Side-chain choices in a nanobody against a bacteriocin immunity protein

The target is a bacteriocin immunity protein from Lactobacillaceae: MSTQSQITQTQVLDAISRAALMLERQDAAQSGLQLLLNEFRRSLLQTSGQAATTVLYHGKIKSYLLQHPSNYPDSVAALSSLLDHFVAAQ

The starting binder is a nanobody (VHH): EVQLVESGGGLVQPGGSLRLSCAASGFTFRLDFMSWVRQAPGKGLEWIGRIFADESTGYNPSLKSLVTISRDNSKNTLYLQMNSLRAEDTATYYCAKNSVSFASGEFDEGVYDYWGQGTTVTVSS

Folding the sequences together gives this model.
């Protein structure tokens, strides 16, 4: 278990990847989320996991999920929860 | 630049074992998931599995009992252990770094951004 105050670059990147890999290609909302998650992943890899990038995409993901309801896999909720915790600790 | 170099292929008898290596450079290997894929002669690409930065793995269900993926982040090296090899496992094996794609059974060939040249495994008596 990580410390209460520390969510690592690897944890965030792995959570993004797990969520994106489980999205349904045939569902329009989930396909759109997959594109957003790929963008998030690329930006983190380019910036070596800077916290500002994670804060930005947390907001984009929250907005997207509100606007595009779907039966998302559990890994999306897991990612959302991780990002909530990350932002709260900033 | 991103470079991936597979090694360890060769001729092996049925029932044998082999460990493949993939030397990676030009990116932050420890932060990203990595995949193994293979291509048998005259066939399409087959996903073998992936390993995340925390070393947890996911495998193609039809290969899960035959393969183990591991990584050594201090050496920027990805490994594929194969056991109980059969003639049908004859293929060129590639490690890959990619944009995230939809999982299992949904191959989108354009999502594998970087590939090695591959290492050939031949399983024959």
């Amino acid at each position: 278990m990580s410390t209460q105050s520390q969510i690592t670059q690897t944890q965030v990147l792995d959570a993004i990847s797990r969520a994106a890999l489980m999205l349904e290609r045939q569902d329009a909302a989930q396909s759109g989320l997959q594109l957003l998650l790929n963008e998030f992943r690329r930006s983190l890899l380019q910036t070596s996991g800077q916290a500002a990038t994670t804060v930005l995409y947390h907001g984009k993901i929250k907005s997207y999920l509100l606007q595009h309801p779907s039966n998302y896999p559990d890994s999306v909720a897991a990612l959302s929860s991780l990002l909530d915790h990350f932002v709260a600790a900033q | 630049e991103v470079q991936l170099v597979e090694s360890g292929g060769g001729l092996v008898q049925p029932g044998g074992s082999l460990r493949l290596s993939c030397a990676a450079s030009g990116f932050t290997f420890r932060l990203d998931f990595m995949s193994w894929v293979r291509q048998a002669p005259g066939k399409g690409l087959e996903w073998i599995g992936r390993i995340f930065a925390d070393e947890s793995t996911g495998y193609n269900p039809s290969l899960k009992s035959l393969v183990t993926i591991s990584r050594d982040n201090s050496k920027n090296t990805l490994y594929l252990q194969m056991n109980s090899l059969r003639a049908e496992d004859t293929a060129t094996y590639y490690c890959a770094k990619n944009s995230v794609s939809f999982a299992s059974g949904e191959f989108d060939e354009g999502v594998y951004d970087y590939w090695g040249q591959g290492t050939t495994v031949t399983v024959s008596s």

Residues are numbered sequentially along each chain, not by an antibody scheme. All structures and binding effects here are computed, not measured.

The site is mostly helical. Target residues Gln9 to Leu21 form one side, Gln34 to Leu45 the other, and a loop between them carries Leu23 and Arg25. The binder's CDR1 touches target Gln9, Leu13, Ser17 and Arg41, while CDR2 lies along Asp14, Ser17, Arg18 and Leu21. CDR3 reaches from Arg41 across Leu21 to the target loop.

1. The first candidate carries S101V/A103P in CDR3. Binder Ser101 only grazes target Leu21 and Gln34, and Ala103 has no lasting contact. Predicted affinity rises sharply, and this becomes the best design so far. Val101 packs against target Ala20, Leu21 and Arg41, with backbone hydrogen bonds to Gln34 and Asn38, while Pro103 meets Leu23, Arg25 and Gln34. Binder Ser104 and Gly105 gain backbone-to-backbone hydrogen bonds with target Leu21, though some packing elsewhere is lost. Valine probably covers a nonpolar patch while proline stiffens the loop, but their contributions cannot be separated.

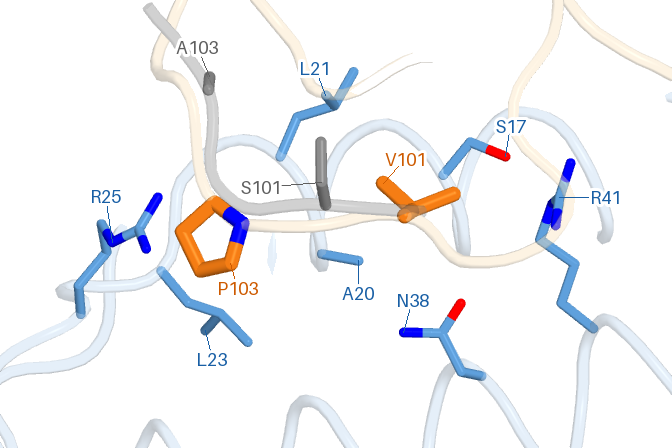
S101V/A103P near target Ala20, Leu21, Leu23, Arg25 and Arg41, with old side chains gray, new ones orange and target residues blue. Here and below, any dashes link polar atoms that lie close in one sampled model; a bond that most other predictions lack is treated as absent in the text.

2. F33Q/S104L replaces binder Phe33, which rests on target Ser17, and Ser104, whose backbone bonds to that of target Leu21. The candidate is predicted to bind far worse and is set aside. It cannot be placed reliably on the target. Losing the aromatic ring or crowding the CDR3 turn could be responsible.

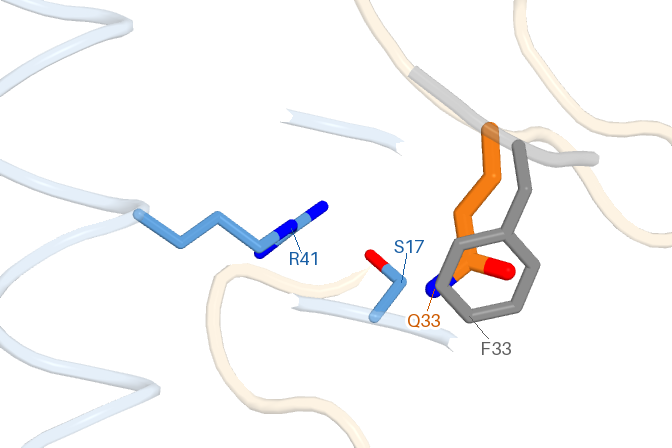
F33Q beside target Ser17 and Arg41.

3. Next comes A53Y/F102S. Binder Ala53 touches target Thr10 and makes a backbone hydrogen bond to Asp14, while Phe102 brushes target Ala20, Leu21 and Gln34. Computed binding goes down steeply, so neither substitution is kept. The new residues retain those contacts, but binder Leu31 loses target Leu13 and Leu45, Val100 loses Asn38, and Asp32 gains Leu13 and Ser17. The bulky tyrosine may shift how the binder sits.

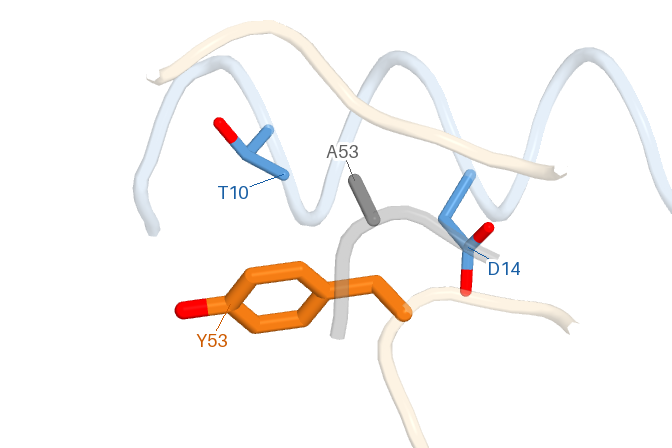
A53Y with target Thr10 and Asp14.

4. In D32H/G58D/N98A, the outgoing Asp32 forms a salt bridge with target Arg41, Asn98 bonds to that arginine through its backbone, and Gly58 has no stable contact. The combination is expected to enhance affinity and becomes the best design so far. His32 packs against target Leu45, Ala98 keeps the backbone bond, and Asp58 finds no steady partner. Binder Lys97 also no longer sits close to the like-charged target Arg41. New packing and reduced repulsion may together outweigh the lost salt bridge.

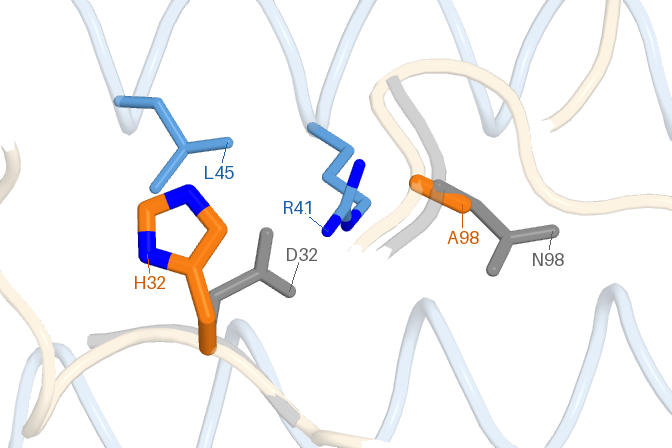
D32H/N98A near target Arg41 and Leu45.

5. F33V/R50A/S99I alters every CDR. Binder Phe33 and Arg50 lie against target Ser17 and Leu21, respectively, and Ser99 has a backbone hydrogen bond to target Arg41. Predicted affinity falls sharply, and the candidate is dropped. No dependable binding mode emerges. Valine and alanine plausibly offer too little packing surface, and branched isoleucine may distort the CDR3 backbone.

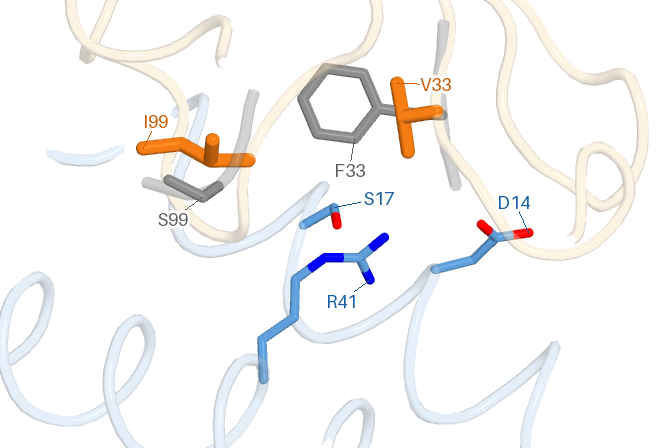
F33V/S99I with target Asp14, Ser17 and Arg41.

6. A53P/P103E changes binder Ala53, which contacts target Thr10 and Asp14, and Pro103, which sits against target Leu23 and Arg25. This is expected to be a much weaker binder and is not retained. Its position on the target is uncertain. Proline lacks an amide hydrogen and restricts the backbone, so it may disrupt the bond to Asp14, while glutamate gives up the ring that fits the target loop.

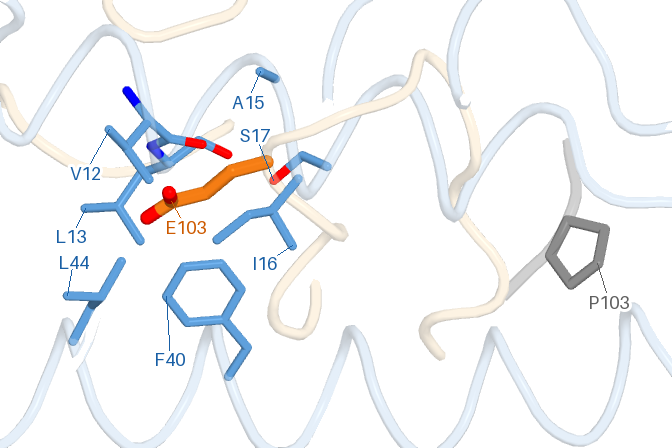
P103E laid onto the earlier design's pose, with target Leu13, Ile16, Phe40 and Leu44.

7. The substitutions F33Y/F102L replace one ring touching target Ser17 and another skimming Ala20, Leu21 and Gln34. Computed binding is essentially unchanged, and the best design so far stands. Tyr33 keeps target Ser17 and adds Leu21, Leu102 remains loosely engaged, and binder Val101 gains Ser17. Position 33 appears to accept another aromatic residue, and position 102 seems not to need one. Added contacts do not necessarily raise predicted affinity.

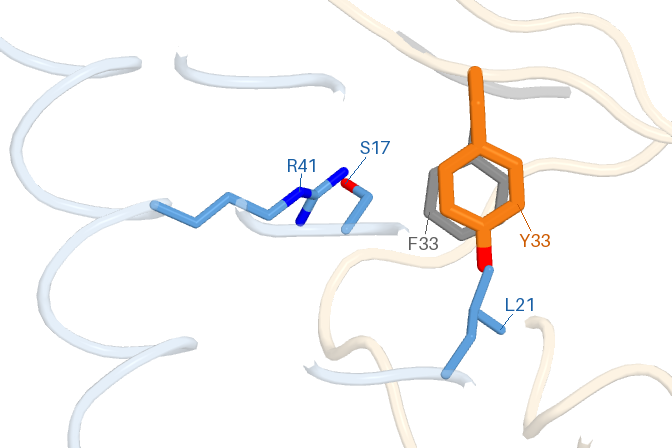
F33Y among target Ser17, Leu21 and Arg41.

8. A53P/S56D lies within CDR2, where Ala53 contacts target Thr10 and Asp14, and Ser56 hydrogen-bonds to target Arg18. The pair is expected to reduce affinity greatly and is discarded. Aspartate could in principle pair with arginine, but no reliable complex is obtained. Proline at 53, shared with candidate 6, is a reasonable suspect.

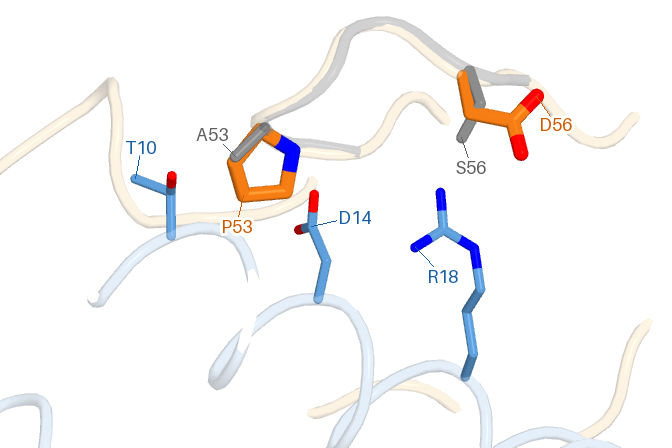
A53P/S56D placed on the earlier design's pose, with target Thr10, Asp14 and Arg18.

9. L31W/A53K enlarges binder Leu31, nestled against target Gln9, Leu13 and Leu45, and Ala53, beside target Thr10 and Asp14. Predicted affinity falls steeply, and both substitutions are left behind. The model settles on no clear pose. Although lysine would complement the charge of Asp14, one or both sites probably lack room for a larger side chain.

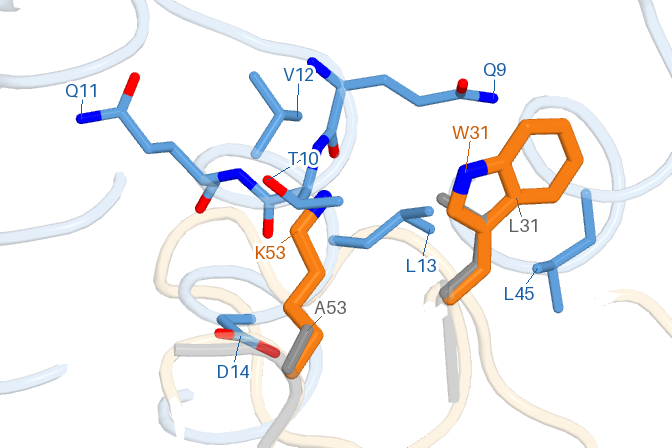
L31W/A53K overlaid on the earlier design's pose, near target Gln9, Thr10, Leu13, Asp14 and Leu45.

10. V101M/P103L revisits CDR3. Binder Val101 packs against target Ala20, Leu21 and Arg41 and bonds to Gln34 and Asn38, while Pro103 meets target Leu23 and Arg25. The candidate is predicted to bind worse and is not kept. Met101 lies instead against target Asn38 and Arg42, and Leu103 only grazes Arg25 and Gln34. Binder Val100 gains contacts around target Arg41, but Ala98 and Ser104 lose their backbone bonds. The longer side chains seem to push CDR3 out of register.

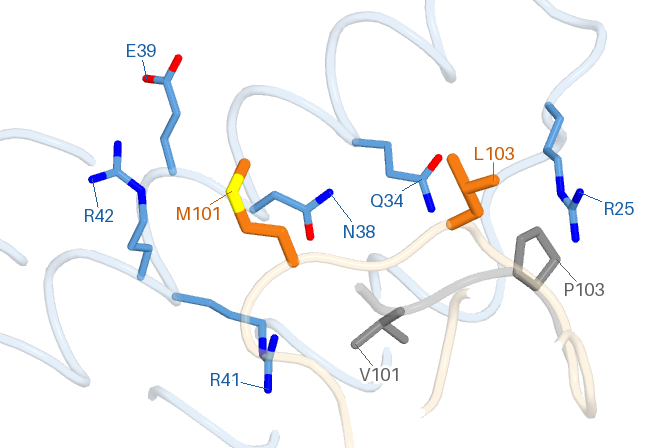
V101M/P103L with the old binder laid onto the new pose, near target Arg25, Gln34, Asn38 and Arg42.

11. F102N/V111D exchanges binder Phe102, in slight contact with target Ala20, Leu21 and Gln34, and Val111, which has no persistent contact. Computed binding goes up, making this the best design so far. Asn102 hydrogen-bonds to target Gln34, while Asp111 stays off the interface. An amide partner plausibly suits that glutamine better than a loosely held ring, although an indirect effect of Asp111 cannot be excluded.

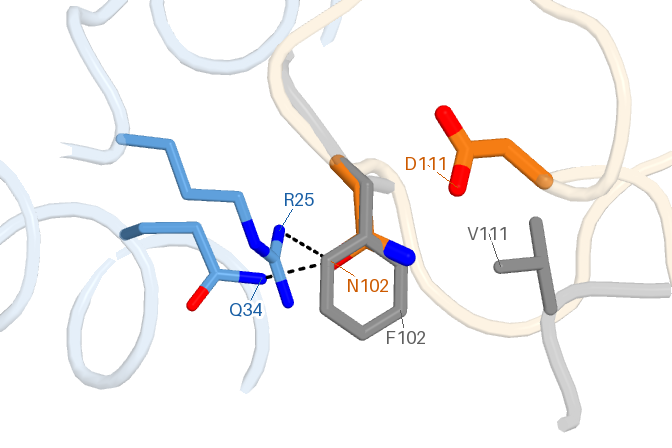
F102N/V111D with target Arg25 and Gln34.

12. Before S99T/V101F/N102F, binder Ser99 bonds to target Arg41, Val101 fits among Ser17, Ala20, Leu21 and Arg41, and Asn102 bonds to Gln34. The result is expected to be a far weaker binder and is set aside. Thr99 keeps the backbone bond, and Phe102 bonds to target Gln34 through its backbone. Phe101 leaves the valine's niche to pack against target Gln34 and Asn38, losing the backbone bonds to them. The ring is probably too large for that niche.

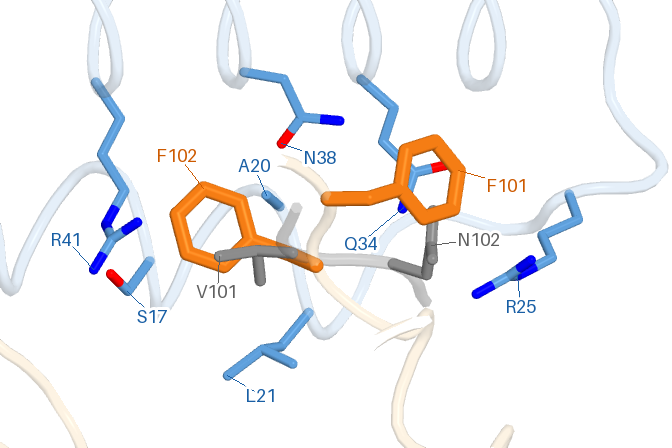
V101F/N102F near target Ser17, Ala20, Leu21, Gln34, Asn38 and Arg41.

13. D58Y/V100Q/D108W concerns more peripheral residues. Binder Asp58 brushes target Arg18, Val100 lightly touches Gln34, Asn38 and Arg41, and Asp108 has no steady partner. Predicted affinity falls, so none is carried forward. Gln100 packs against target Asn38 and binder Pro103 gains Gln34, while Tyr58 remains marginal and Trp108 unengaged. These contacts do not explain the loss.

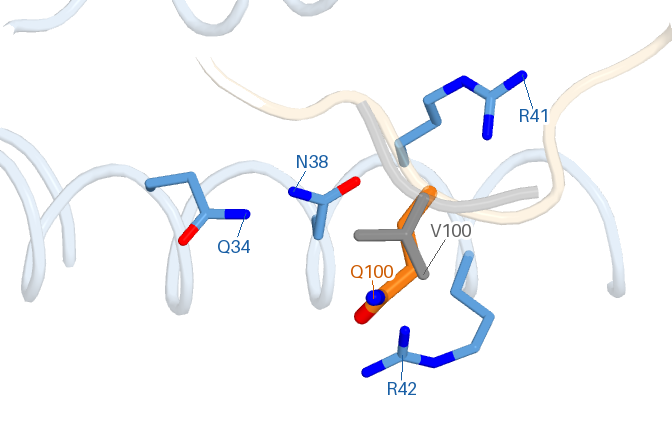
V100Q beside target Gln34, Asn38, Arg41 and Arg42.

14. F33E/S99G replaces the binder ring on target Ser17 and the serine whose backbone bonds to target Arg41. Computed binding goes down sharply, and the candidate is rejected. No trustworthy pose is available. Glutamate puts a charge where an aromatic surface seems preferred, and glycine may make CDR3 too flexible.

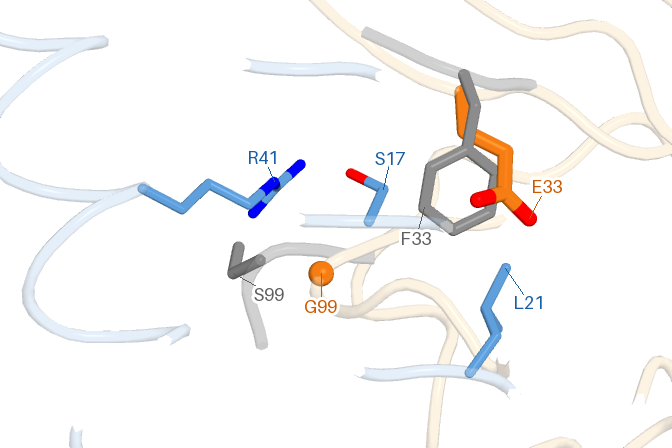
F33E/S99G laid onto the earlier design's pose, with target Ser17, Leu21 and Arg41.

15. With R50I/D54Y, the binder gives up Arg50, which leans on target Leu21, and Asp54, which makes a backbone hydrogen bond to target Asp14 despite their like charges. It is predicted to bind much worse, and the pair is dropped. Its placement is unresolved. Any relief of repulsion may be outweighed by tyrosine's bulk or by the loss of arginine's reach, which candidate 5 also lacks.

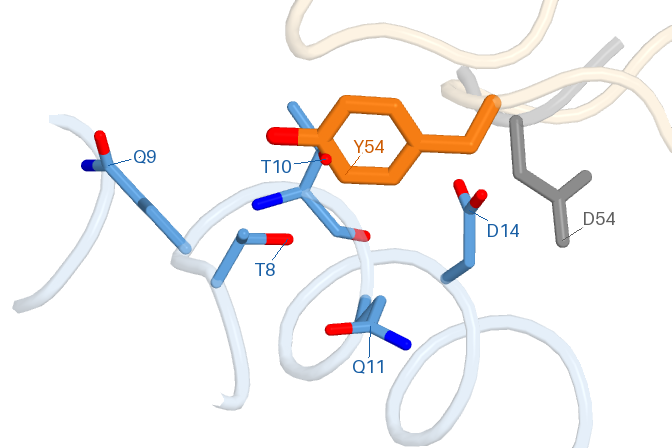
D54Y set on the earlier design's pose, near target Thr10, Gln11 and Asp14.

16. D58Y/V100L again changes binder Asp58, at the edge of target Arg18, and Val100, just touching target Gln34, Asn38 and Arg41. These substitutions are expected to reduce affinity greatly and are not adopted. Leu100 packs against target Asn38, and Tyr58 has no lasting contact. The contacts offer no clear cause. Like candidate 13, this one combines Tyr58 with a larger residue at 100, so either could be unfavorable.

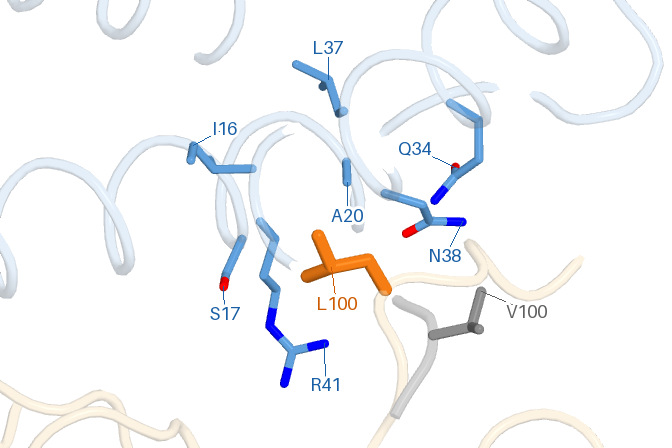
V100L with target Gln34, Leu37, Asn38 and Arg41.

17. A53P/N102I replaces binder Ala53, at target Thr10 and Asp14, and Asn102, the hydrogen-bond partner of target Gln34. Predicted affinity falls a long way, leaving the best design so far unchanged. As with the earlier Pro53 candidates, no convincing complex forms. Isoleucine cannot make a side-chain hydrogen bond, but leucine is tolerated there in candidate 7, so proline is the likelier cause.

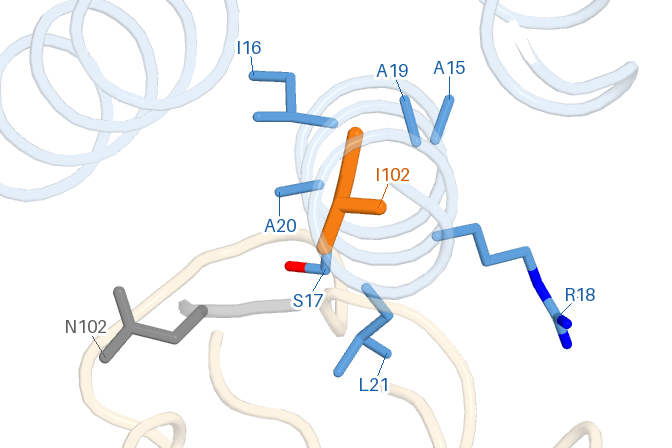
N102I overlaid on the earlier design's pose, with target Ser17, Arg18, Ala20 and Leu21.

18. F52E/D108W affects binder Phe52, which spans target Asp14, Arg18 and Leu21, and Asp108, which makes no stable contact. The candidate is expected to be a much weaker binder and is discarded. Its orientation is uncertain. Glutamate probably removes a broad packing surface while bringing negative charge near Asp14, though Trp108 may also contribute.

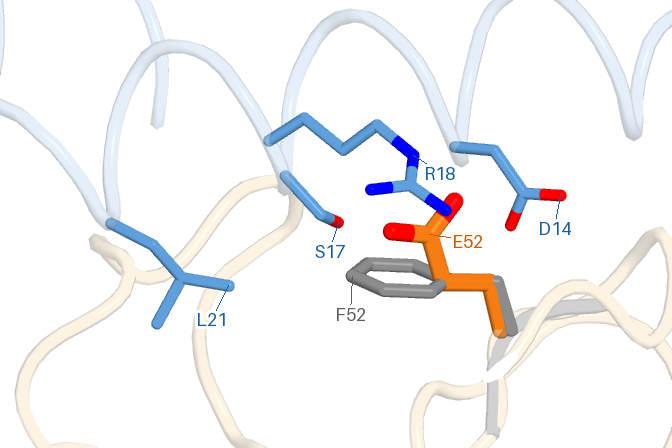
F52E placed on the earlier design's pose, beside target Asp14, Ser17, Arg18 and Leu21.

19. D54T/V101T/S104M changes binder Asp54, next to target Asp14, Val101, among target Ser17, Ala20, Leu21 and Arg41, and Ser104, backbone-bonded to target Leu21. Computed binding goes down greatly, and none is kept. Yet Thr54 hydrogen-bonds to target Asp14 and packs against it, Thr10 and Gln11, while Met104 adds packing on Leu21. Thr101 keeps the valine's contacts except Arg41. The contacts alone do not explain the size of the loss, but burying a hydroxyl in place of a methyl at 101 may be costly.

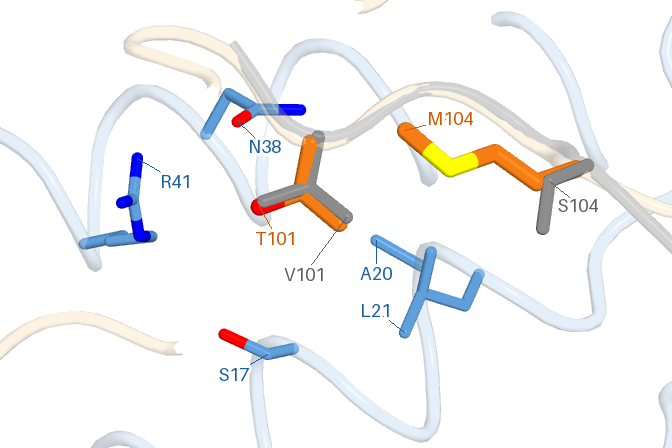
V101T/S104M near target Ser17, Ala20, Leu21, Asn38 and Arg41.

The best design overall is candidate 11, which carries D32H/G58D/N98A/S101V/F102N/A103P/V111D and is predicted to bind far better than the start, with a confidently modelled interface.

Its sequence is: EVQLVESGGGLVQPGGSLRLSCAASGFTFRLHFMSWVRQAPGKGLEWIGRIFADESTDYNPSLKSLVTISRDNSKNTLYLQMNSLRAEDTATYYCAKASVVNPSGEFDEGDYDYWGQGTTVTVSS

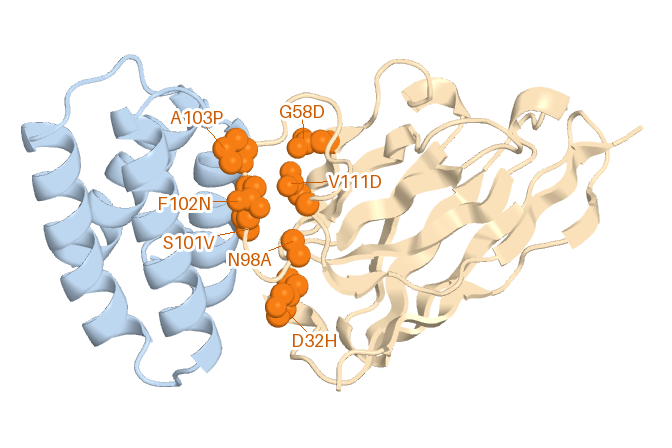
The whole final complex, with the target pale blue, the binder pale orange and side chains that differ from the start as orange spheres.

Against this target, the predictions favor a close-fitting CDR3 with compact side chains. Binder Val101 covers the patch around target Ala20 and Leu21, Asn102 offers a polar partner to Gln34, and Pro103 rests on Leu23 and Arg25. Backbone hydrogen bonds join binder positions 98 and 99 to target Arg41, 101 to Gln34 and Asn38, and 104 to Leu21, so loop shape probably matters alongside side-chain chemistry.

In CDR1 and CDR2, the predictions favor leucine at 31, aromatic rings at 33 and 52, the long arginine at 50 and a small alanine at 53, with Ser56 bonding to target Arg18. Histidine at 32 can pack against target Leu45, and a salt bridge from that position appears dispensable.

They disfavor binders with proline or bulk at 53, nonaromatic residues at 33, an acid at 52, larger residues at 100 or 104, or a larger or polar replacement for Val101. Because the substitutions come in groups, each of these preferences is an inference from combinations.